The starting design was a 76-residue minibinder that lay against a bacterial tRNA (guanine-N(7)-)-methyltransferase, pairing its first and third strands with target strands and resting its helices on the surface nearby.

Target sequence: MAWGASLVAMAKARPEQNFLGIEVHSPGVGACLASAHEEGVENLRVMCHDAVEVLHKMIPDNSLSMVQLFFPDPWHKARHNKRRIVQVPFAELVLSKLKLGGVFHMATDWEAYAEHMLEVMSSIDGYKNLSESNDYVPRPESRPVTKFEQRGHRLGHGVWDLMFERVK

Starting binder: DILKLILKYLKLMKKSGKKFNLGVIFADENGKWYELPLRYDPDDDDKVEMEQEEITPDDIKVIISKNGNYIIVIII

Backbone model:
């Protein structure tokens, strides 16, 4: 499911919540808006800009109930691992924008990146892992199953969900 | 150009005759932030809004607080 279609599906399923999508690619923004119109969804706004700048400049501290980061680029080659968006500075930025009790939810289909996410998030005072086994959570119903994920399940590929709560 | 793309979709969306209330937020080359409202109500001729307005983080808080819940942000 394309990014915009997933966002619209979540917003349609949760009309009591408001959704802010952030997408740097302007055709993706247009497609998302067309889909929202088709589905009659109005609890949605889209920002066309870099997400790190949006968080820094436009999102008030202590304001978000949830931040979702699904399937970020894994940069799986070792020389590119520094390009991964999930690093301590980014995770701390997200922490500052969550309200107390707010959740940072990540999903990836790259095991090595899931291990990296777990290490980064576990290192930050202020996040509590919501996993009972202190690693990953089952896919919550709030995250739509992707076409790739359906293929991965049948072919033995996994998807790792991580959920961390702001506690201070 | 995000504005040209959005105007194309807005024109098509109005032809459907269906009510909508959406919006796009973006920054200009000078680092100022705007919302372009995308609002249409076929039962109210005055409910067509397309003028962009400069916004601040306080305006974002109002946008995300509609219905009393804070927004879920999806970052790609």
């Amino acid at each position: 499911m394309a990014w915009g279609a997933s966002l619209v599906a979540m917003a349609k399923a949760r009309p009591e919540q408001n959704f802010l999508g952030i997408e740097v690619h302007s055709p993706g923004v247009g497609a998302c808006l067309a889909s929202a119109h088709e589905e009659g969804v109005e609890n949605l706004r889209v920002m066309c800009h870099d997400a790190v700048e949006v968080l820094h400049k436009m999102i008030p501290d202590n304001s978000l109930s949830m931040v979702q980061l699904f399937f970020p680029d894994p940069w799986h080659k070792a020389r590119h691992n520094k390009r991964r968006i999930v690093q301590v500075p980014f995770a701390e930025l997200v922490l500052s924008k969550l309200k107390l009790g707010g959740v940072f939810h990540m999903a990836t289909d790259w095991e090595a990146y899931a291990e990296h996410m777990l290490e980064v998030m576990s290192s930050i005072d202020g996040y509590k892992n919501l996993s009972e086994s202190n690693d990953y959570v089952p896919r919550p119903e709030s995250r739509p199953v992707t076409k790739f994920e359906q293929r991965g399940h049948r072919l033995g590929h996994g998807v790792w969900d991580l959920m961390f709560e702001r506690v201070k | 150009d995000i504005l040209k793309l959005i105007l194309k979709y807005l024109k098509l969306m109005k032809k459907s005759g269906k009510k909508f209330n959406l919006g796009v937020i973006f920054a200009d080359e000078n680092g100022k932030w705007y919302e372009l409202p995308l609002r249409y109500d076929p039962d109210d001729d005055d409910k067509v809004e397309m003028e962009q307005e400069e916004i601040t983080p306080d305006d974002i808080k109002v946008i995300i607080s509609k219905n009393g819940n804070y927004i879920i942000v999806i970052i790609i």

All structures and binding effects described here were computed, and none was measured.

The binder's first helix ran along the target from Ser26 to His37. Its first strand paired with target Val46 and Cys48, while binder Asn21 hydrogen-bonded to target Glu42 and Arg45. The second helix covered target Met58 and Pro60, and the third strand, rich in isoleucine, lay between the target strands carrying Leu20 and Gln68. Each mutant was compared with its parent, the best design up to that point.

Swapping leucine 22 to lysine and leucine 38 to methionine made predicted binding far weaker. These leucines, on the first and second strands, had both touched target Leu33, with Leu22 also reaching target Ala36. Lys22 only grazed the target and Met38 made no lasting contact, suggesting that the pair gave up useful nonpolar cover.

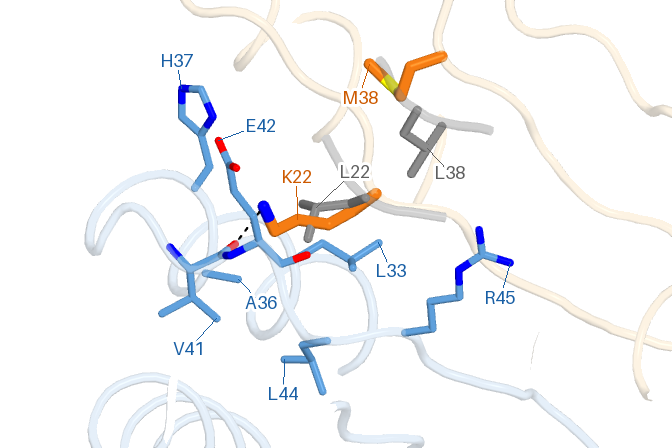
Leucine 22 to lysine and leucine 38 to methionine near target Leu33 and Ala36, with old side chains gray, new ones orange and target residues blue. Only one of the repeated predictions is pictured each time, with dashes for its possible hydrogen bonds; the text goes by what most predictions agree on, which may be fewer bonds.

The mutant with methionine 13 to glutamine and lysine 18 to tyrosine ranked far worse. Met13 in the first helix and Lys18 in the following loop had leaned on target His37, and the lysine had bonded to the backbone of target His37 and Glu38. The mutant could not be placed reliably, so its new contacts were unknown.

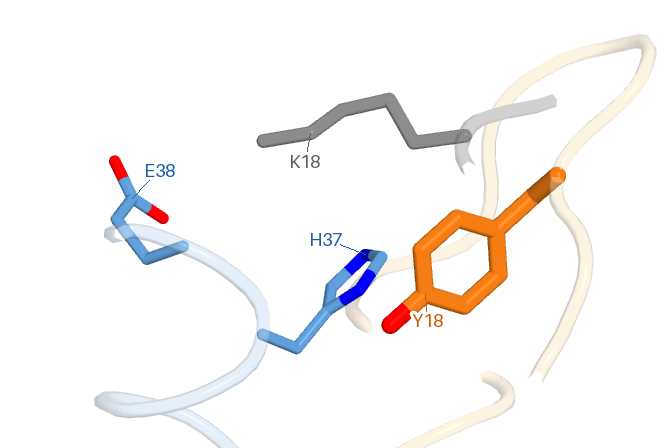
Lysine 18 to tyrosine, laid onto the parent's pose beside target His37 and Glu38.

With leucine 38 to lysine and isoleucine 72 to tyrosine, predicted affinity was far lower. Position 38 again lost target Leu33. In the third strand, Ile72 had paired with target Asn18 and Leu20, whereas Tyr72 paired with target Met66 and Gln68 and lay among Ile22, Val54 and Leu55. The strand had apparently slipped to house the ring, and binder Asn21 also lost its backbone bonds.

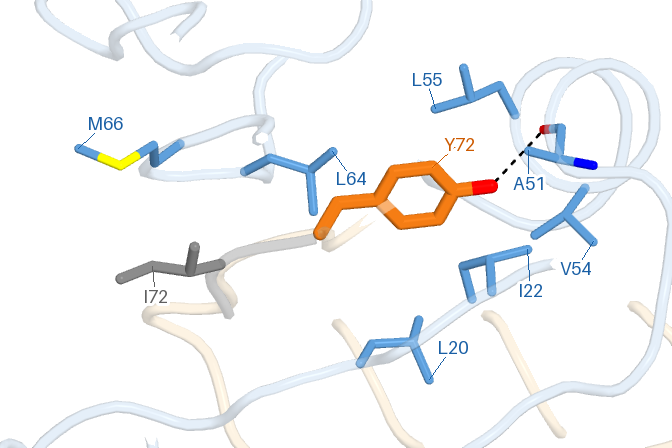
Isoleucine 72 to tyrosine among target Leu20, Ile22, Val54 and Leu55.

Changing glycine 23 to asparagine and leucine 38 to threonine gave a mutant predicted to bind worse. Asn23 kept the first strand's backbone bond to target Val46 but added nothing through its side chain. Thr38 did not hold target Leu33, and binder Asn21 lost its backbone bonds to target Glu42 and Arg45. Either loss may have contributed.

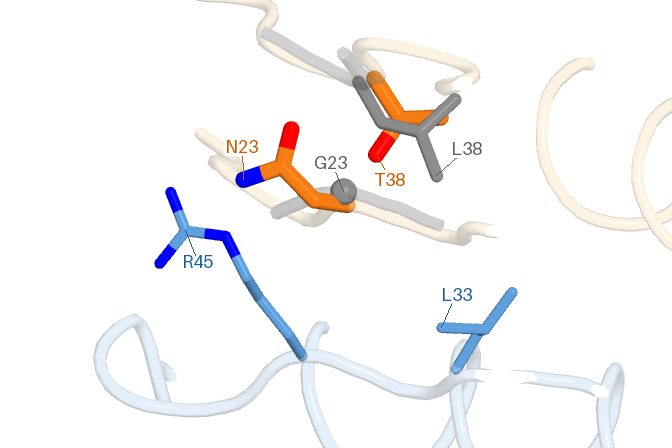
Glycine 23 to asparagine and leucine 38 to threonine, with target Leu33 and Arg45.

Swapping isoleucine 6 to proline and valine 73 to asparagine made predicted binding stronger, and this mutant became the parent. Position 6 let go of target Leu33, while Tyr9, further along the same helix, gained hydrogen bonds to the backbone of target Leu33 and Ala34 and met His37. Val73 had paired with target Met66 and Gln68, but Asn73 paired with target Leu20 on the opposite side. This suggested a shift in strand register that kept the polar amide out of valine's hydrophobic site. Neither swap could be credited alone.

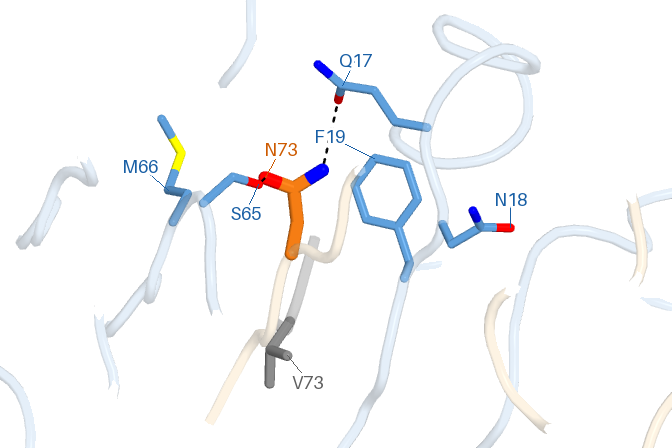
Valine 73 to asparagine near target Asn18, Phe19 and Met66, with the old binder laid onto the new pose.

Lysine 19 to asparagine, together with isoleucine 71 to arginine, ranked far worse. Loop position 19 only brushed target Glu42 before and after. Arg71 kept the backbone pairing with target Asn18 but lost isoleucine's contact with target Gln17. A long, charged side chain may have suited this strand less well than a branched, nonpolar one.

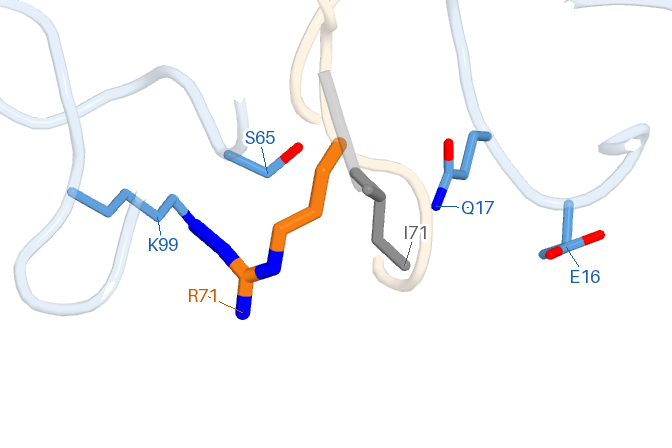
Isoleucine 71 to arginine beside target Glu16, Gln17, Ser65 and Lys99.

Predicted affinity was much lower after swapping asparagine 21 to glycine and asparagine 73 to proline. Gly21 kept none of the contacts with target Glu42 and Arg45. Pro73 reached target Leu7, Met10 and Phe19, and its backbone bonded to target Ile22 in place of Leu20. Proline has no backbone amide hydrogen to donate, so poorer strand pairing may have compounded the loss at position 21.

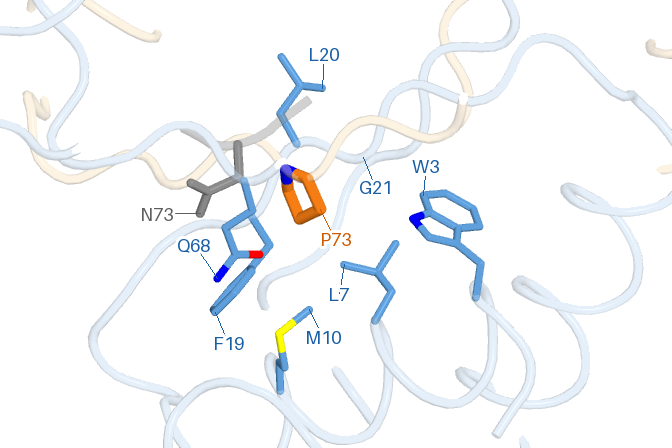
Asparagine 73 to proline near target Leu7, Met10 and Phe19, with the old binder laid onto the new pose.

A mutant carrying leucine 22 to tyrosine and threonine 56 to tyrosine was predicted to bind worse. Tyr22 retained leucine's contacts with target Ala36 and His37, added Leu33 and hydrogen-bonded to the target backbone. Loop position 56 lost a faint touch on target Met58. The local gains did not explain the result, though the ring may have displaced the first helix, where binder Ile2 lost target Ser26 and Cys48.

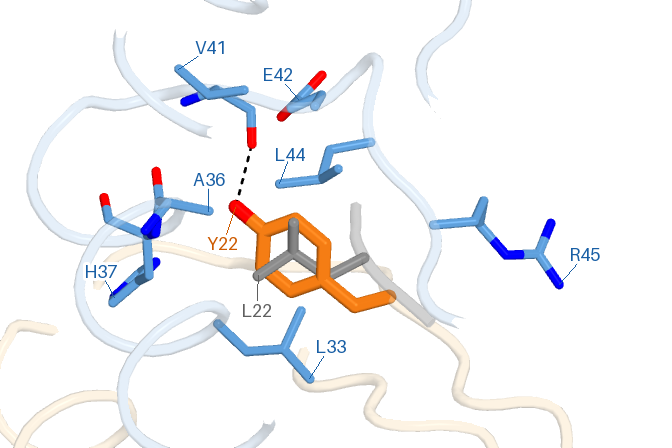
Leucine 22 to tyrosine against target Leu33, Ala36, His37 and Val41.

Swapping asparagine 21 to glutamine and lysine 66 to glutamate left predicted binding far weaker. The second-helix swap removed a positive charge near target Arg45, but Glu66 found no stable partner. Gln21 merely skimmed target Glu42 and lost the hydrogen bonds. Glutamine carries the same amide one carbon further out, which suggested that reach mattered here as well as polarity.

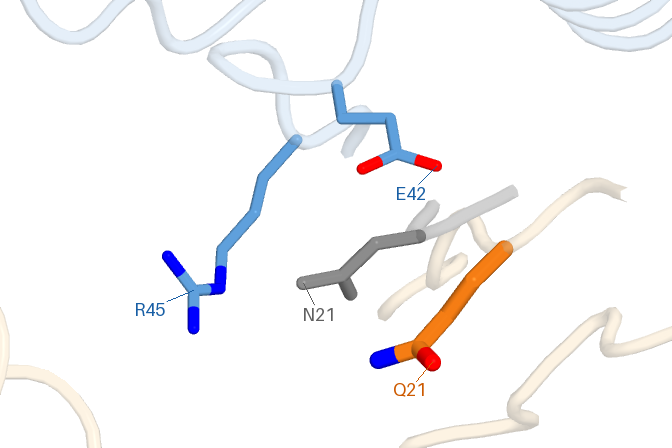
Asparagine 21 to glutamine beside target Glu42 and Arg45.

The combination of leucine 12 to valine and isoleucine 76 to valine ranked worse. At the binder's C terminus, Val76 settled against target Pro72 and Ile85, where Ile76 had made only marginal contacts with target Ala51 and Leu69. In the first helix, however, the shorter Val12 lost target His37, as did binder Tyr9. That loss plausibly outweighed the terminal gain.

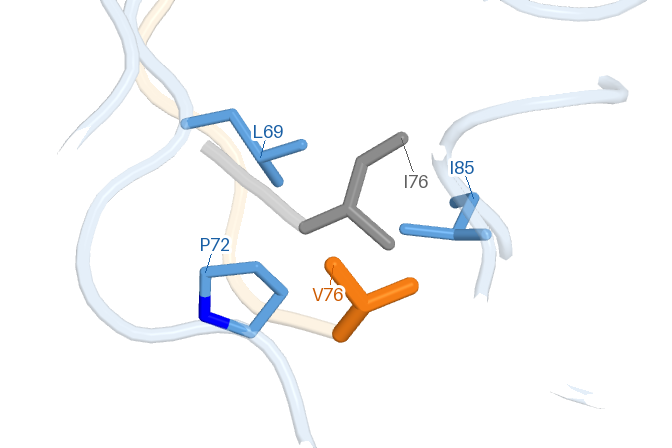
Isoleucine 76 to valine near target Leu69, Pro72 and Ile85, with the old binder laid onto the new pose.

Threonine 56 to aspartate with isoleucine 60 to threonine lowered predicted affinity. Asp56 lost its predecessor's light contact with target Met58, while Thr60 in the second helix still touched it. Binder Ile55 also left target Met58, and binder Trp33 left target Met47. Added polarity probably made a poorer cover for these methionines.

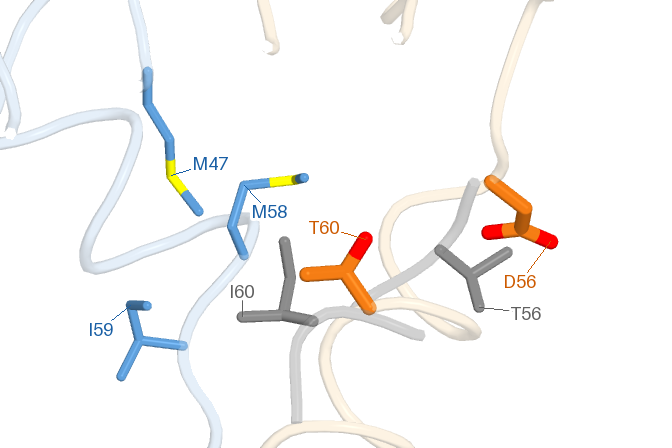
Isoleucine 60 to threonine and threonine 56 to aspartate around target Met47, Met58 and Ile59.

With leucine 12 to aspartate and asparagine 21 to isoleucine, the binder was predicted to bind far worse. Asp12 no longer rested on target His37. Ile21, whose side chain cannot form hydrogen bonds, lost target Arg45 and scarcely reached Glu42. Both sites were disturbed at once, so their shares of the decline could not be separated.

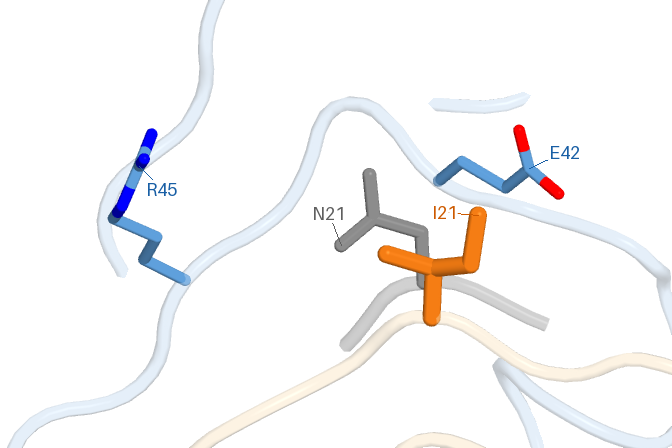
Asparagine 21 to isoleucine beside target Glu42 and Arg45.

The mutant combining valine 24 to tryptophan and isoleucine 74 to valine ranked far worse. Trp24 turned glancing first-strand contacts with target Val29 and Leu33 into close ones. Val74 kept the backbone bond to target Gln68 and added contacts with Ile22, Ala51 and Leu69. These gains did not account for the outcome. The bulky indole may have crowded binder Tyr9, which lost its hydrogen bonds and its contact with target His37.

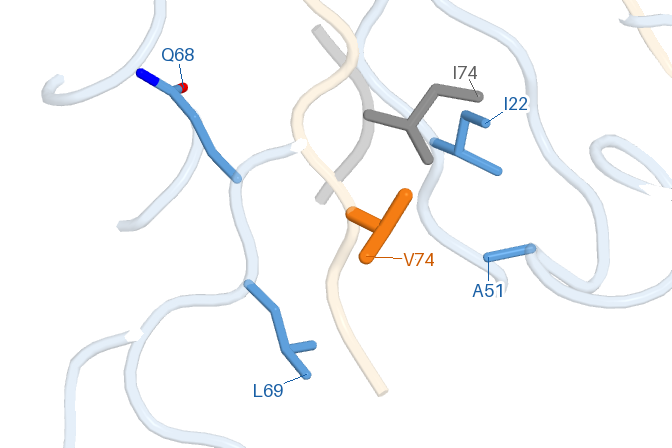
Isoleucine 74 to valine among target Ile22, Ala51, Gln68 and Leu69, with the old binder laid onto the new pose.

With isoleucine 75 to lysine and isoleucine 76 to valine, predicted affinity was higher, and both swaps passed into the new parent. Lys75 preserved isoleucine's contact with target Trp3 and backbone bond to Ile22, and also reached target Glu23. Lysine plausibly suited the site by offering a nonpolar stem to the tryptophan and a positive charge near the glutamate. Val76 again met target Pro72 and Ile85, now with a backbone bond to target Asp73. The same valine had appeared in a mutant that ranked worse, so its own contribution remained uncertain.

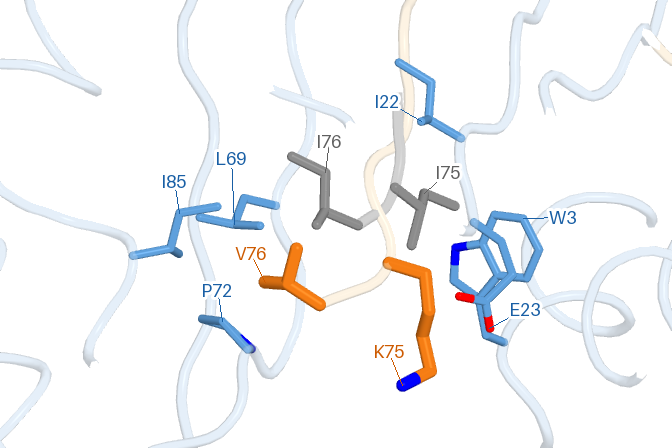
Isoleucine 75 to lysine and isoleucine 76 to valine near target Trp3, Glu23, Pro72 and Ile85, with the old binder laid onto the new pose.

Changing asparagine 21 to serine and asparagine 67 to glutamate made predicted binding much weaker. In the second helix, position 67 exchanged a slight touch on target Asn18 for a salt bridge with target Arg45. Ser21 lost asparagine's hydrogen bonds and only grazed target Glu42. Engaging the arginine from elsewhere apparently did not make up for this.

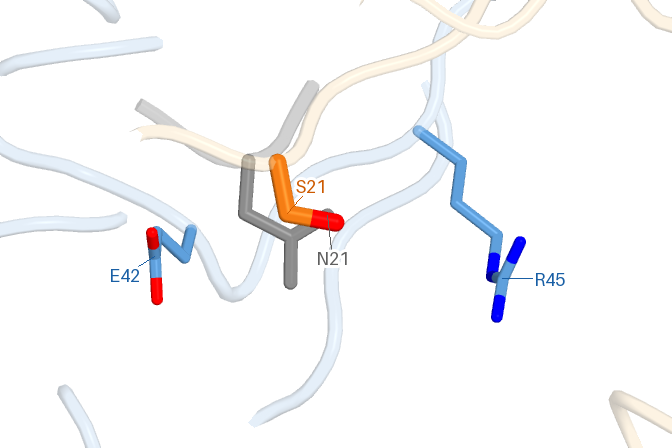
Asparagine 21 to serine beside target Glu42 and Arg45.

Lysine 61 to arginine, paired with isoleucine 74 to glutamate, was predicted to bind worse. From the second helix, Lys61 had stretched across target Met58, Ile59 and Pro60, but Arg61 kept only the proline. Glu74 lost target Ala51 and Leu69 along with the backbone bond to Gln68, and the binder's pose moved. The cost of burying a carboxylate in that nonpolar site was a likely cause.

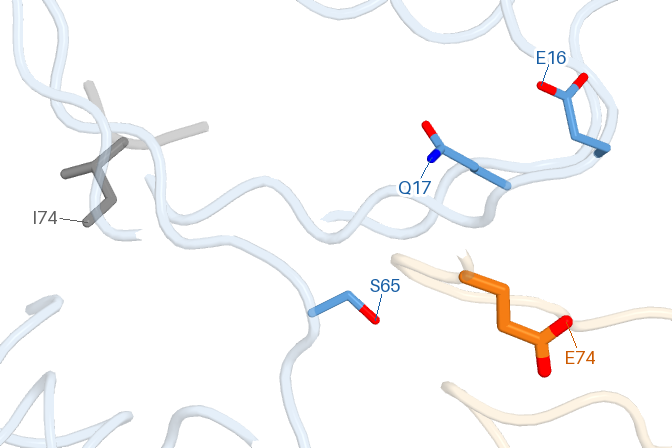
Isoleucine 74 to glutamate near target Glu16, Gln17 and Ser65, with the old binder laid onto the new pose.

A mutant with asparagine 21 to serine and tyrosine 70 to lysine ranked far worse. Ser21 held a backbone bond to target Glu42 but lost Arg45. At the start of the third strand, Lys70 stayed paired with target Ser65 and added a backbone bond to Met66, yet gave up the ring's contacts with target Asn18 and Leu20. Backbone bonding seemed insufficient without the side-chain contacts.

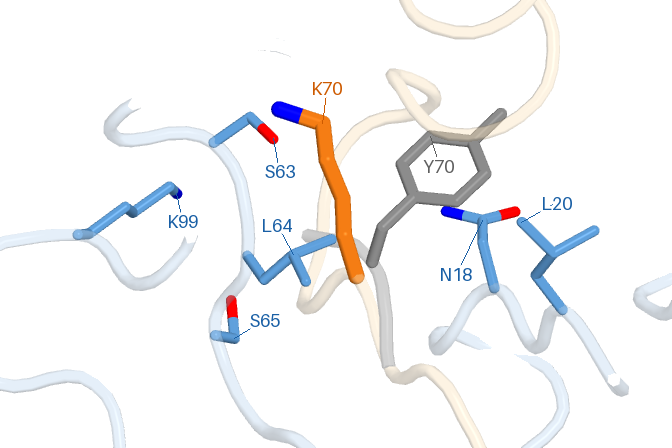
Tyrosine 70 to lysine near target Asn18, Leu20, Ser65 and Lys99.

The best design overall carried isoleucine 6 to proline, valine 73 to asparagine, isoleucine 75 to lysine and isoleucine 76 to valine. It ranked far better than the starting design, and its interface was predicted with confidence.

Final binder: DILKLPLKYLKLMKKSGKKFNLGVIFADENGKWYELPLRYDPDDDDKVEMEQEEITPDDIKVIISKNGNYIINIKV

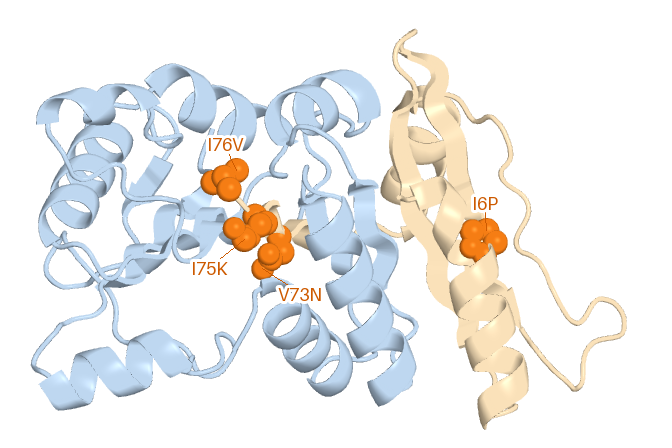
The whole final complex, with the target pale blue, the binder pale orange and side chains that differ from the start as orange spheres.

The predictions favored a binder strand, at positions 70 to 75, paired with target strands along both edges. Aromatic Tyr70 and nonpolar Ile71, Ile72 and Ile74 covered largely hydrophobic sites. Asn73 supplied an amide that, in the best design, hydrogen-bonded to target Trp3 and Gln68. Lys75 lay by target Glu23, and a small hydrophobic residue ended the chain against target Pro72 and Ile85.

Elsewhere, they favored asparagine at binder position 21, facing target Glu42 and Arg45. Every mutant that replaced it ranked far worse, although each carried a second swap. They also favored binder Tyr9 bonded to the target helix backbone, leucines at 12 and 22 around target His37, and nonpolar cover of target Met58 by binder Trp33, Pro57, Ile60 and the stem of Lys61.

With the same caution about paired swaps, the changes to avoid were charges at binder positions 12, 22, 70, 71 and 74, large rings at 22, 24 and 72, proline at 73 and added polarity near target Met58. Extra contacts did not raise predicted affinity when the hydrogen bonds of binder Asn21 or Tyr9 were lost along the way.